Side-chain edits in a minibinder against a DUF3168 domain-containing protein

The starting design is a 94-residue minibinder that sets two helices and several loops against a helix and the adjoining strands of its target, a DUF3168 domain-containing protein from Bacteroidota. All structures and binding effects described here are computed, not measured.

Target sequence: MNKEVIILISNRLKSQVPAIKWIDIDTGQLDILTQRPPVAFPACLVDLTYPQCDDTGEHIQIVTANVILRLAFDFTGATNSASPVRETSLGFLDVIEAVHEALQGWSNSALSSFSRINAQPERRKDGLKVYRITYQTAFSETTGIS

Starting design: GGWDYVLAHFFVEILADTDEIDSKEYLKVAAKKARKYFTKEDLKEMLEDLEEYGYIPLSEKDENGEDYAEVDYDPEKAIKALKKLIEFIEEEDQ

In silico complex, binder last:
């Protein structure tokens, strides 16, 4: 997995979506069945896959990358009958939109313009609400062998 | 048309899960949030989809290439909640 690409994405989200309290590589933190996930909410977990790699020259590829984000919100911790539960649960929509505003059409010197290619809710029984968004981008990769 | 159906799916799920849909305080908060992302016409289209299908149709496929149609919320609760929200919004606009 290219750590440099994940760092670029994490820095973009950190600067543009300060409401996200936890940004990390997805290592299965939300899938631990016997304990609370070791993250702060709202959380964004990042994974990469490379659906296509095209040769464009000797030792050079254009890598198409799927950036898979899991936006996670914990609605299970509210025990107060006051309005904070209402405001927090409806606030999820604001975070989803802010992530999309930060990433859709974004590019830099290393990454081509991001385009959302998939978005869906995750089905869960533990009270967490998880929104899975996949953005596609591309970068060039050169091997150092001559 | 033109609304983000994934946002709509989550909004409807939140409305279906609440025990507070009869609360005027809740409806004020929910209406403010709804107006930020959806027009009144969008909300009515969402209601039509719920009444016809029992869920908000998504255009994306699941990991097996199938339409994502299964939902975790009670369709009858979602319909009732969305109807109350639309009525509340229409009353505020008068």
């Amino acid at each position: 997995m290219n750590k440099e690409v994940i760092i670029l994405i994490s820095n973009r989200l950190k600067s543009q979506v300060p409401a996200i309290k936890w940004i990390d590589i997805d290592t299965g933190q939300l899938d631990i069945l016997t304990q609370r996930p070791p993250v702060a909410f709202p959380a964004c977990l990042v994974d990469l896959t490379y659906p296509q790699c095209d040769d464009t020259g000797e030792h050079i590829q254009i890598v198409t990358a799927n950036v898979i984000l899991r936006l996670a919100f914990d609605f299970t911790g509210a025990t107060n009958s006051a309005s904070p539960v209402r405001e927090t649960s409806l606030g999820f929509l604001d975070v989803i939109e802010a992530v999309h505003e930060a990433l859709q059409g974004w590019s830099n010197s290393a990454l081509s313009s991001f385009s959302r290619i998939n978005a869906q809710p995750e089905r869960r029984k533990d009270g967490l609400k998880v929104y899975r968004i996949t953005y596609q981008t591309a970068f060039s990769e050169t091997t150092g062998i001559s | 048309g033109g609304w983000d159906y994934v946002l709509a799916h989550f909004f409807v799920e939140i409305l279906a899960d609440t025990d507070e849909i009869d609360s005027k305080e809740y409806l004020k908060v929910a209406a403010k949030k709804a107006r930020k992302y959806f027009t009144k016409e969008d909300l009515k289209e969402m209601l039509e989809d719920l009444e016809e299908y029992g869920y908000i149709p998504l255009s994306e496929k699941d990991e097996n290439g199938e339409d994502y149609a299964e939902v975790d919320y009670d369709p009858e609760k979602a319909i009732k909640a969305l109807k109350k929200l639309i009525e509340f919004i229409e009353e505020e606009d008068q």

On the binder's first helix, Val6, Leu7, Phe10, Phe11 and Ile14 cover a largely hydrophobic target surface that includes Leu90, Leu93, Ile96 and Tyr131. The second helix brings Lys33, Lys36 and Tyr37 to the target's Asp94. Around this centre, acidic binder residues form salt bridges with the target's Arg86, Arg116, Arg123 and Lys129. This design is the current lead until another outperforms it.

The first design combines K33L, in the second helix, with Y68D, in a loop, and comes out far behind in the prediction. Binder Lys33 lies against target Leu90 and pairs with Asp94, while binder Tyr68 rests on target Arg123. Leucine cannot form the salt bridge, and aspartate lacks the ring's packing surface. The variant cannot be placed reliably on the target, and the loss cannot be assigned to either edit alone.

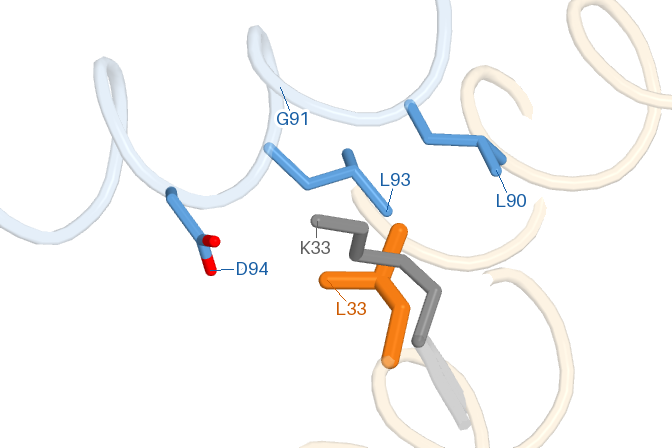
K33L is shown with the old side chain in gray, the new one in orange, and target Leu90, Gly91, Leu93 and Asp94 in blue. These views use one predicted model apiece and draw its polar contacts as dashes; a bond that most other predictions lack is treated as absent in the text.

The loop edit L58F leaves computed binding about where it was. The binder's leucine only grazes target Pro121, whereas phenylalanine lies against Ala119 and Gln120 on the same strand. Extra contact here brings no evident benefit, so the edit is not kept.

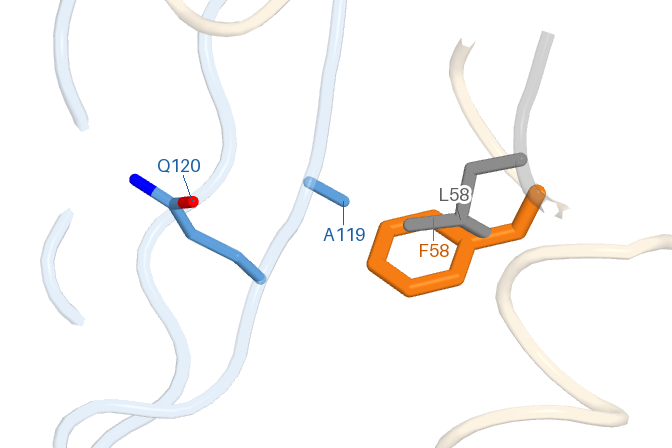
L58F is shown beside target Ala119 and Gln120, with the old binder laid onto the new pose.

With Y37H, in the second helix, computed binding goes down. Binder Tyr37 contacts target Leu93 and Glu97 and hydrogen-bonds to Asp94. The smaller histidine ring may be unable to do both jobs, although the variant's placement is too uncertain to confirm this. Tyrosine stays.

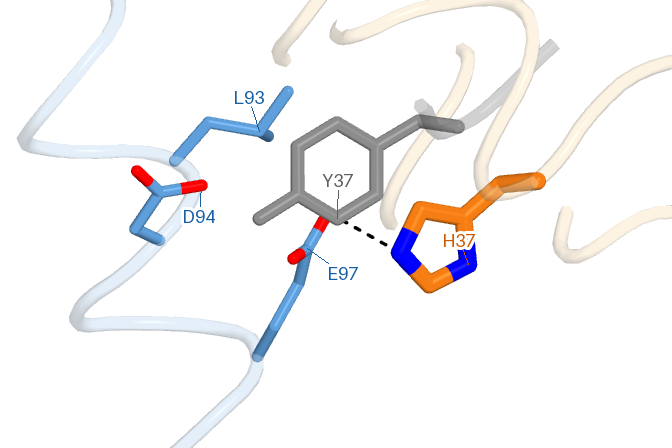
Y37H is shown with target Leu93, Asp94 and Glu97.

V29I, on the same helix, comes out roughly level with the current lead. Binder Val29 sits against target Leu90, while isoleucine merely brushes Leu90 and Arg86. Elsewhere, binder Val6 gains contact with target Gln120, and binder Glu13 with target Lys129. These small shifts may offset one another, and valine is retained.

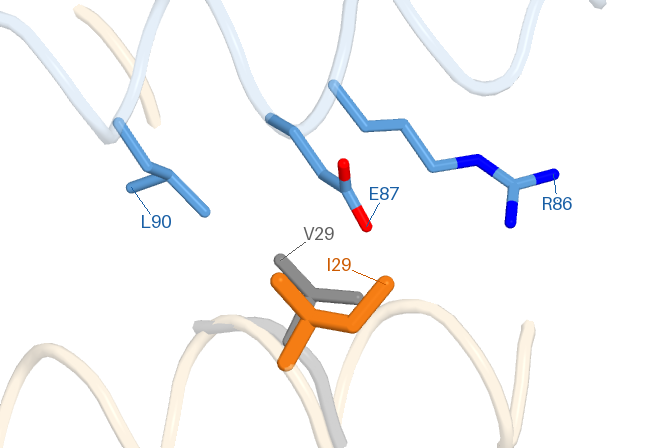
V29I appears alongside target Arg86, Glu87 and Leu90.

Computed binding drops sharply with H9E, in the first helix. Binder His9 rests on target Pro121, and the glutamate variant finds no dependable binding position. Flat rings often stack well against proline, so replacing one with a flexible, charged side chain plausibly removes useful packing.

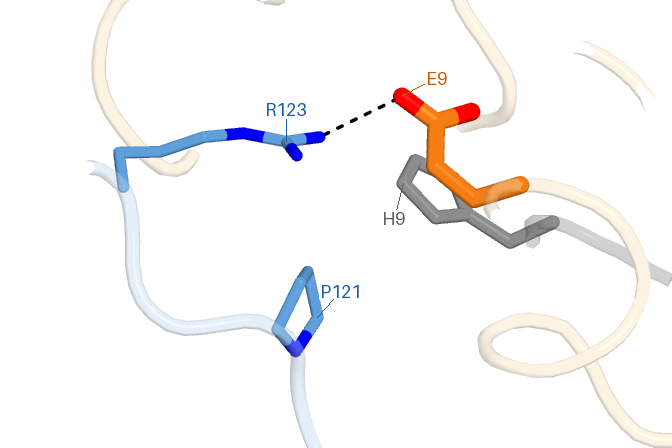
H9E is shown near target Pro121 and Arg123.

The next design carries V6Y and A30L, one in each helix, and falls far behind in the prediction. Binder Val6 fits against target Ala119 and Tyr131, and binder Ala30 just reaches target Leu90. Both edits add considerable bulk, which could hold the helices away from the target. No trustworthy complex emerges, however, and neither edit is tested separately.

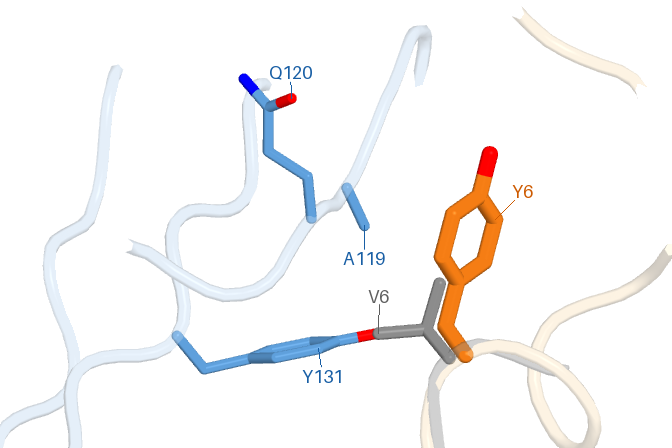
V6Y is shown among target Ala119, Gln120 and Tyr131.

Pairing D17P in the first helix with A69I in a loop also sends computed binding far down. Binder Asp17 forms a salt bridge with target Lys129, while binder Ala69 has no consistent partner on the target. Proline removes both the charge and a backbone hydrogen-bond donor, and may distort the helix. The variant's position is unresolved, and a cost from the isoleucine cannot be excluded.

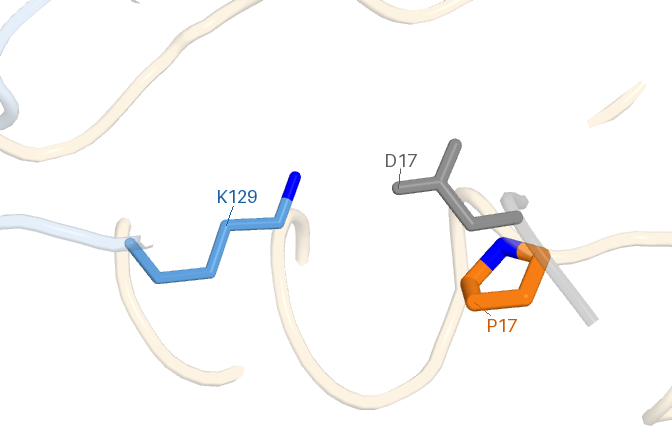
D17P is shown near target Lys129, with the variant laid onto the earlier design's pose.

I14P with E70V yields a design far behind the current lead in the prediction. In the binder's first helix, Ile14 covers target Ser89 and Leu90, and the binder's loop residue Glu70 holds target Arg123 through a salt bridge and a backbone hydrogen bond. Proline could disrupt the helix, and valine cannot pair with arginine. Either or both may explain why no reliable complex is obtained.

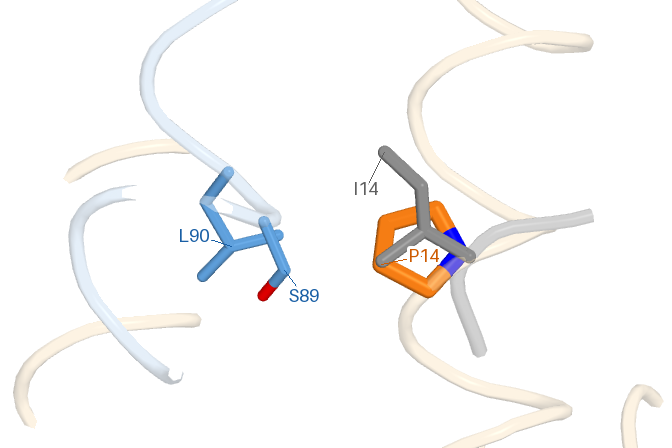
I14P appears beside target Ser89 and Leu90.

K33D on its own lowers computed binding by a large margin. The edit replaces the binder lysine that meets target Leu90 and Asp94 with a short acid. Repulsion from Asp94 and lost packing are likely causes, though the model gives no settled arrangement to inspect. The starting design is still the current lead.

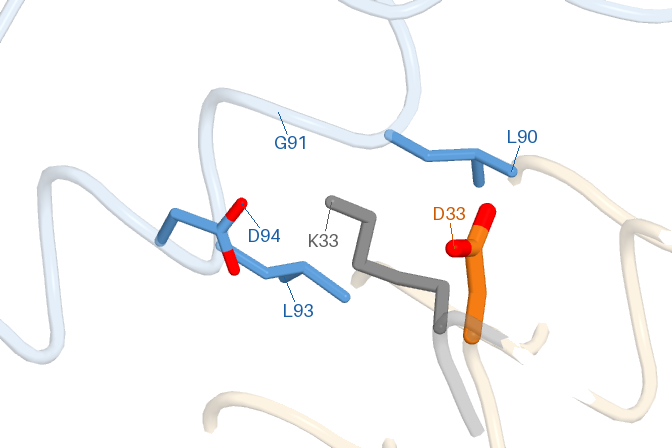
K33D is shown with target Leu90, Gly91, Leu93 and Asp94.

K33Y, at the same position, comes out ahead in the prediction. Binder Tyr33 gives up the salt bridge to target Asp94 and instead spreads across Leu90, Gly91 and Leu93. Glycine leaves an open spot on a helix surface, and a broad ring may suit that spot and its neighbouring leucines better than lysine does. The edit is carried forward in the current lead.

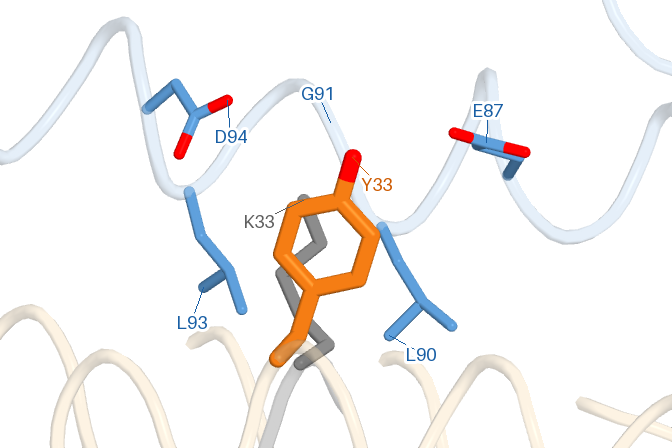
K33Y is shown with target Glu87, Leu90, Gly91, Leu93 and Asp94.

Shrinking that residue with Y33S takes computed binding steeply down. Binder Ser33 still touches target Leu90 but reaches neither Gly91 nor Leu93. Serine offers a hydroxyl without the ring, which suggests that tyrosine's size and packing surface are what count.

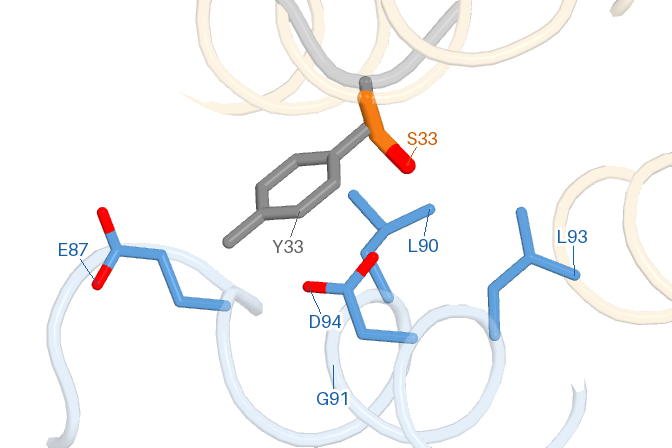
Y33S appears with target Glu87, Leu90, Gly91, Leu93 and Asp94.

The loop edit E20D makes no appreciable difference to the prediction. Binder Asp20 preserves glutamate's salt bridge to target Arg86 and also lies against that side chain. Either acid appears to serve, and the current lead keeps glutamate.

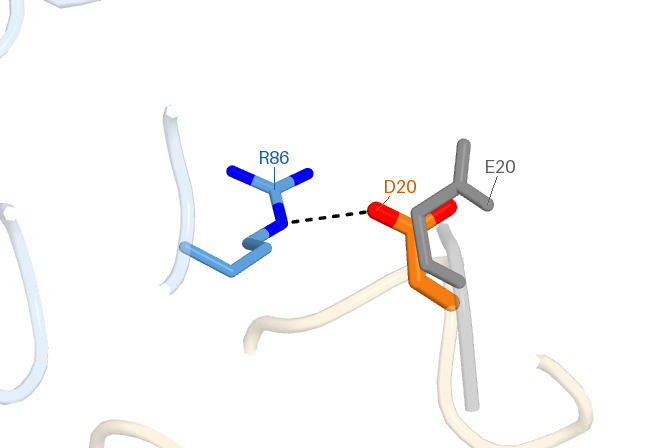
E20D is shown next to target Arg86.

Y33H puts the design behind the current lead in the prediction. Binder His33 contacts target Leu90 and hydrogen-bonds to its backbone, but the contacts with Gly91 and Leu93 disappear, as does one between binder Val29 and target Glu87. The new hydrogen bond apparently does not make up for the smaller ring's reduced coverage.

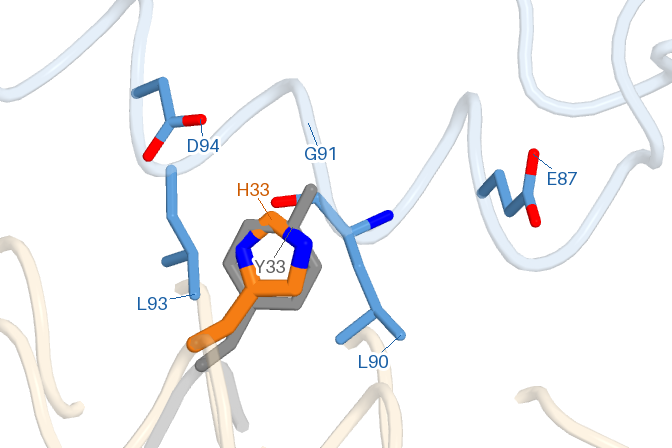
Y33H is shown beside target Glu87, Leu90, Gly91, Leu93 and Asp94.

Computed binding goes down with D72E, in a loop. In the current lead, binder Asp72 lies against target Arg123, whereas glutamate only skims Arg124. Binder Phe10 gains contact with target Pro121, while binder Leu7 loses target Leu93. Since the charge is unchanged, the added length may shift how the binder sits, but the contacts give no clear explanation.

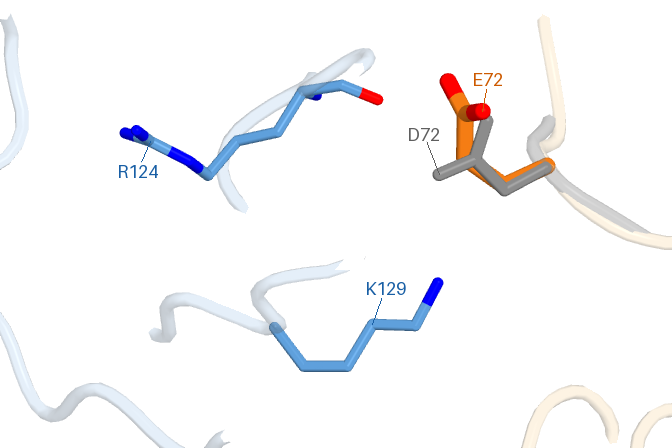
D72E is shown with target Arg124 and Lys129, with the old binder laid onto the new pose.

The nearby edit E70I comes out behind in the prediction. Binder Glu70 makes only a glancing contact with target Pro121 in the current lead, and isoleucine settles against both Pro121 and Arg123. Meanwhile, binder Val29 loses target Glu87 and binder Asp72 loses target Arg123. Those losses, or the missing negative charge near an arginine, may outweigh the local gain.

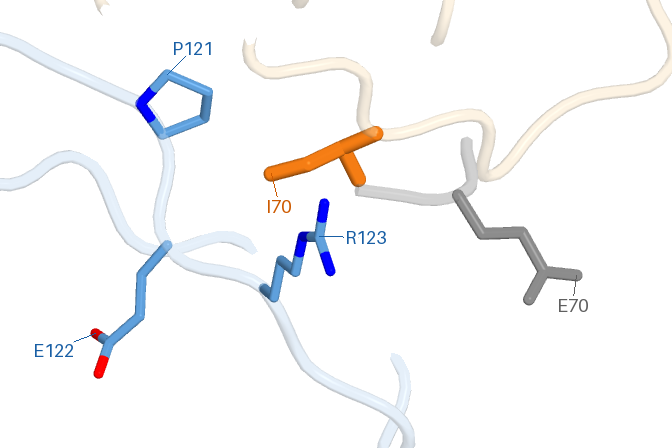
E70I is shown with target Pro121, Glu122 and Arg123, with the old binder laid onto the new pose.

With F10Y, in the first helix, computed binding goes up. Binder Phe10 contacts target Ile96 and Tyr131 in the current lead. Tyrosine keeps both, adds Phe73, Phe75, Phe92 and Leu93, and hydrogen-bonds to the backbone of Ser89. A hydroxyl is usually costly in a hydrophobic pocket unless it finds a partner, and the backbone probably meets that need. Binder His9 also gains a hydrogen bond to target Tyr131 and binder Glu70 meets target Arg123, while binder Val6 loses target Ala119. The current lead now carries K33Y and F10Y.

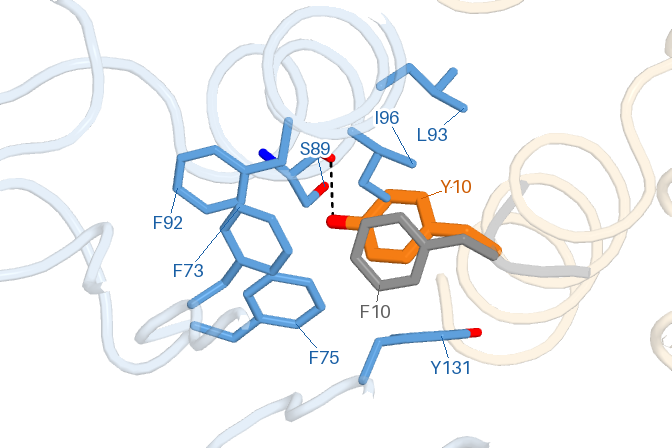
F10Y is shown among target Phe73, Phe75, Ser89, Phe92, Leu93, Ile96 and Tyr131.

D17N in the first helix, together with L58S in a loop, moves ahead in the prediction. Binder Asn17 loses aspartate's salt bridge to target Lys129 and has no lasting target contact. Binder Ser58 only brushes target Ala119, where leucine lay against Gln120 and Pro121. The gains appear elsewhere: binder Tyr5 meets target Ala119 and Pro121, binder Val6 meets target Ile96, and binder Asp4 is no longer close to the like-charged target Glu97. A hydrogen bond between binder Glu13 and target Tyr131 is lost. The first helix may seat better overall, but neither edit can be credited alone, and both are kept.

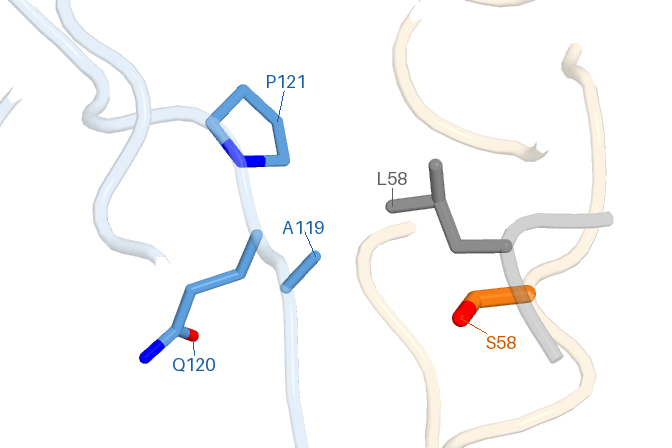
L58S is shown beside target Ala119, Gln120 and Pro121.

The best design overall thus carries F10Y, D17N, K33Y and L58S. It comes out far ahead of the starting design in the prediction, and its interface is modelled with confidence.

Final design: GGWDYVLAHYFVEILANTDEIDSKEYLKVAAKYARKYFTKEDLKEMLEDLEEYGYIPSSEKDENGEDYAEVDYDPEKAIKALKKLIEFIEEEDQ

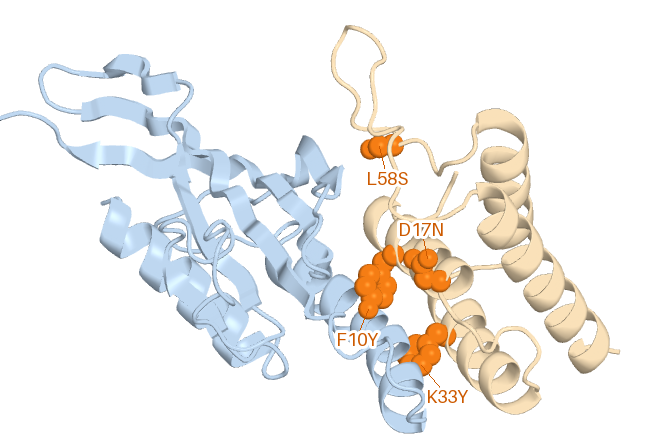
The whole final complex is shown with the target in pale blue, the binder in pale orange, and the side chains that differ from the start as orange spheres.

Against this target, the predictions favor broad aromatic coverage of the surface around its Leu90, Leu93, Ile96 and Tyr131. Binder position 10 does best with tyrosine, which fills the pocket and reaches the backbone of target Ser89. Position 33 prefers tyrosine to lysine, histidine, serine or aspartate, and position 37 prefers it to histidine. Binder His9 is worth keeping against target Pro121, while binder Val6, Leu7, Phe11 and Ile14 supply the surrounding hydrophobic contact. At the rim, the best design sets acids against the target's Arg86, Arg116 and Lys129 and a lysine against its Asp94, and either acid serves at binder position 20.

The predictions disfavor acids at binder positions 9 and 33, smaller side chains at 33 and 37, isoleucine at 70 and glutamate at 72. Prolines in the first helix and added bulk at 6 and 30 also look best avoided, although that evidence comes only from paired edits. Extra packing from loop positions 58 and 70 brings no predicted gain, so the predictions favor attending first to how the two helices fit the target's hydrophobic surface.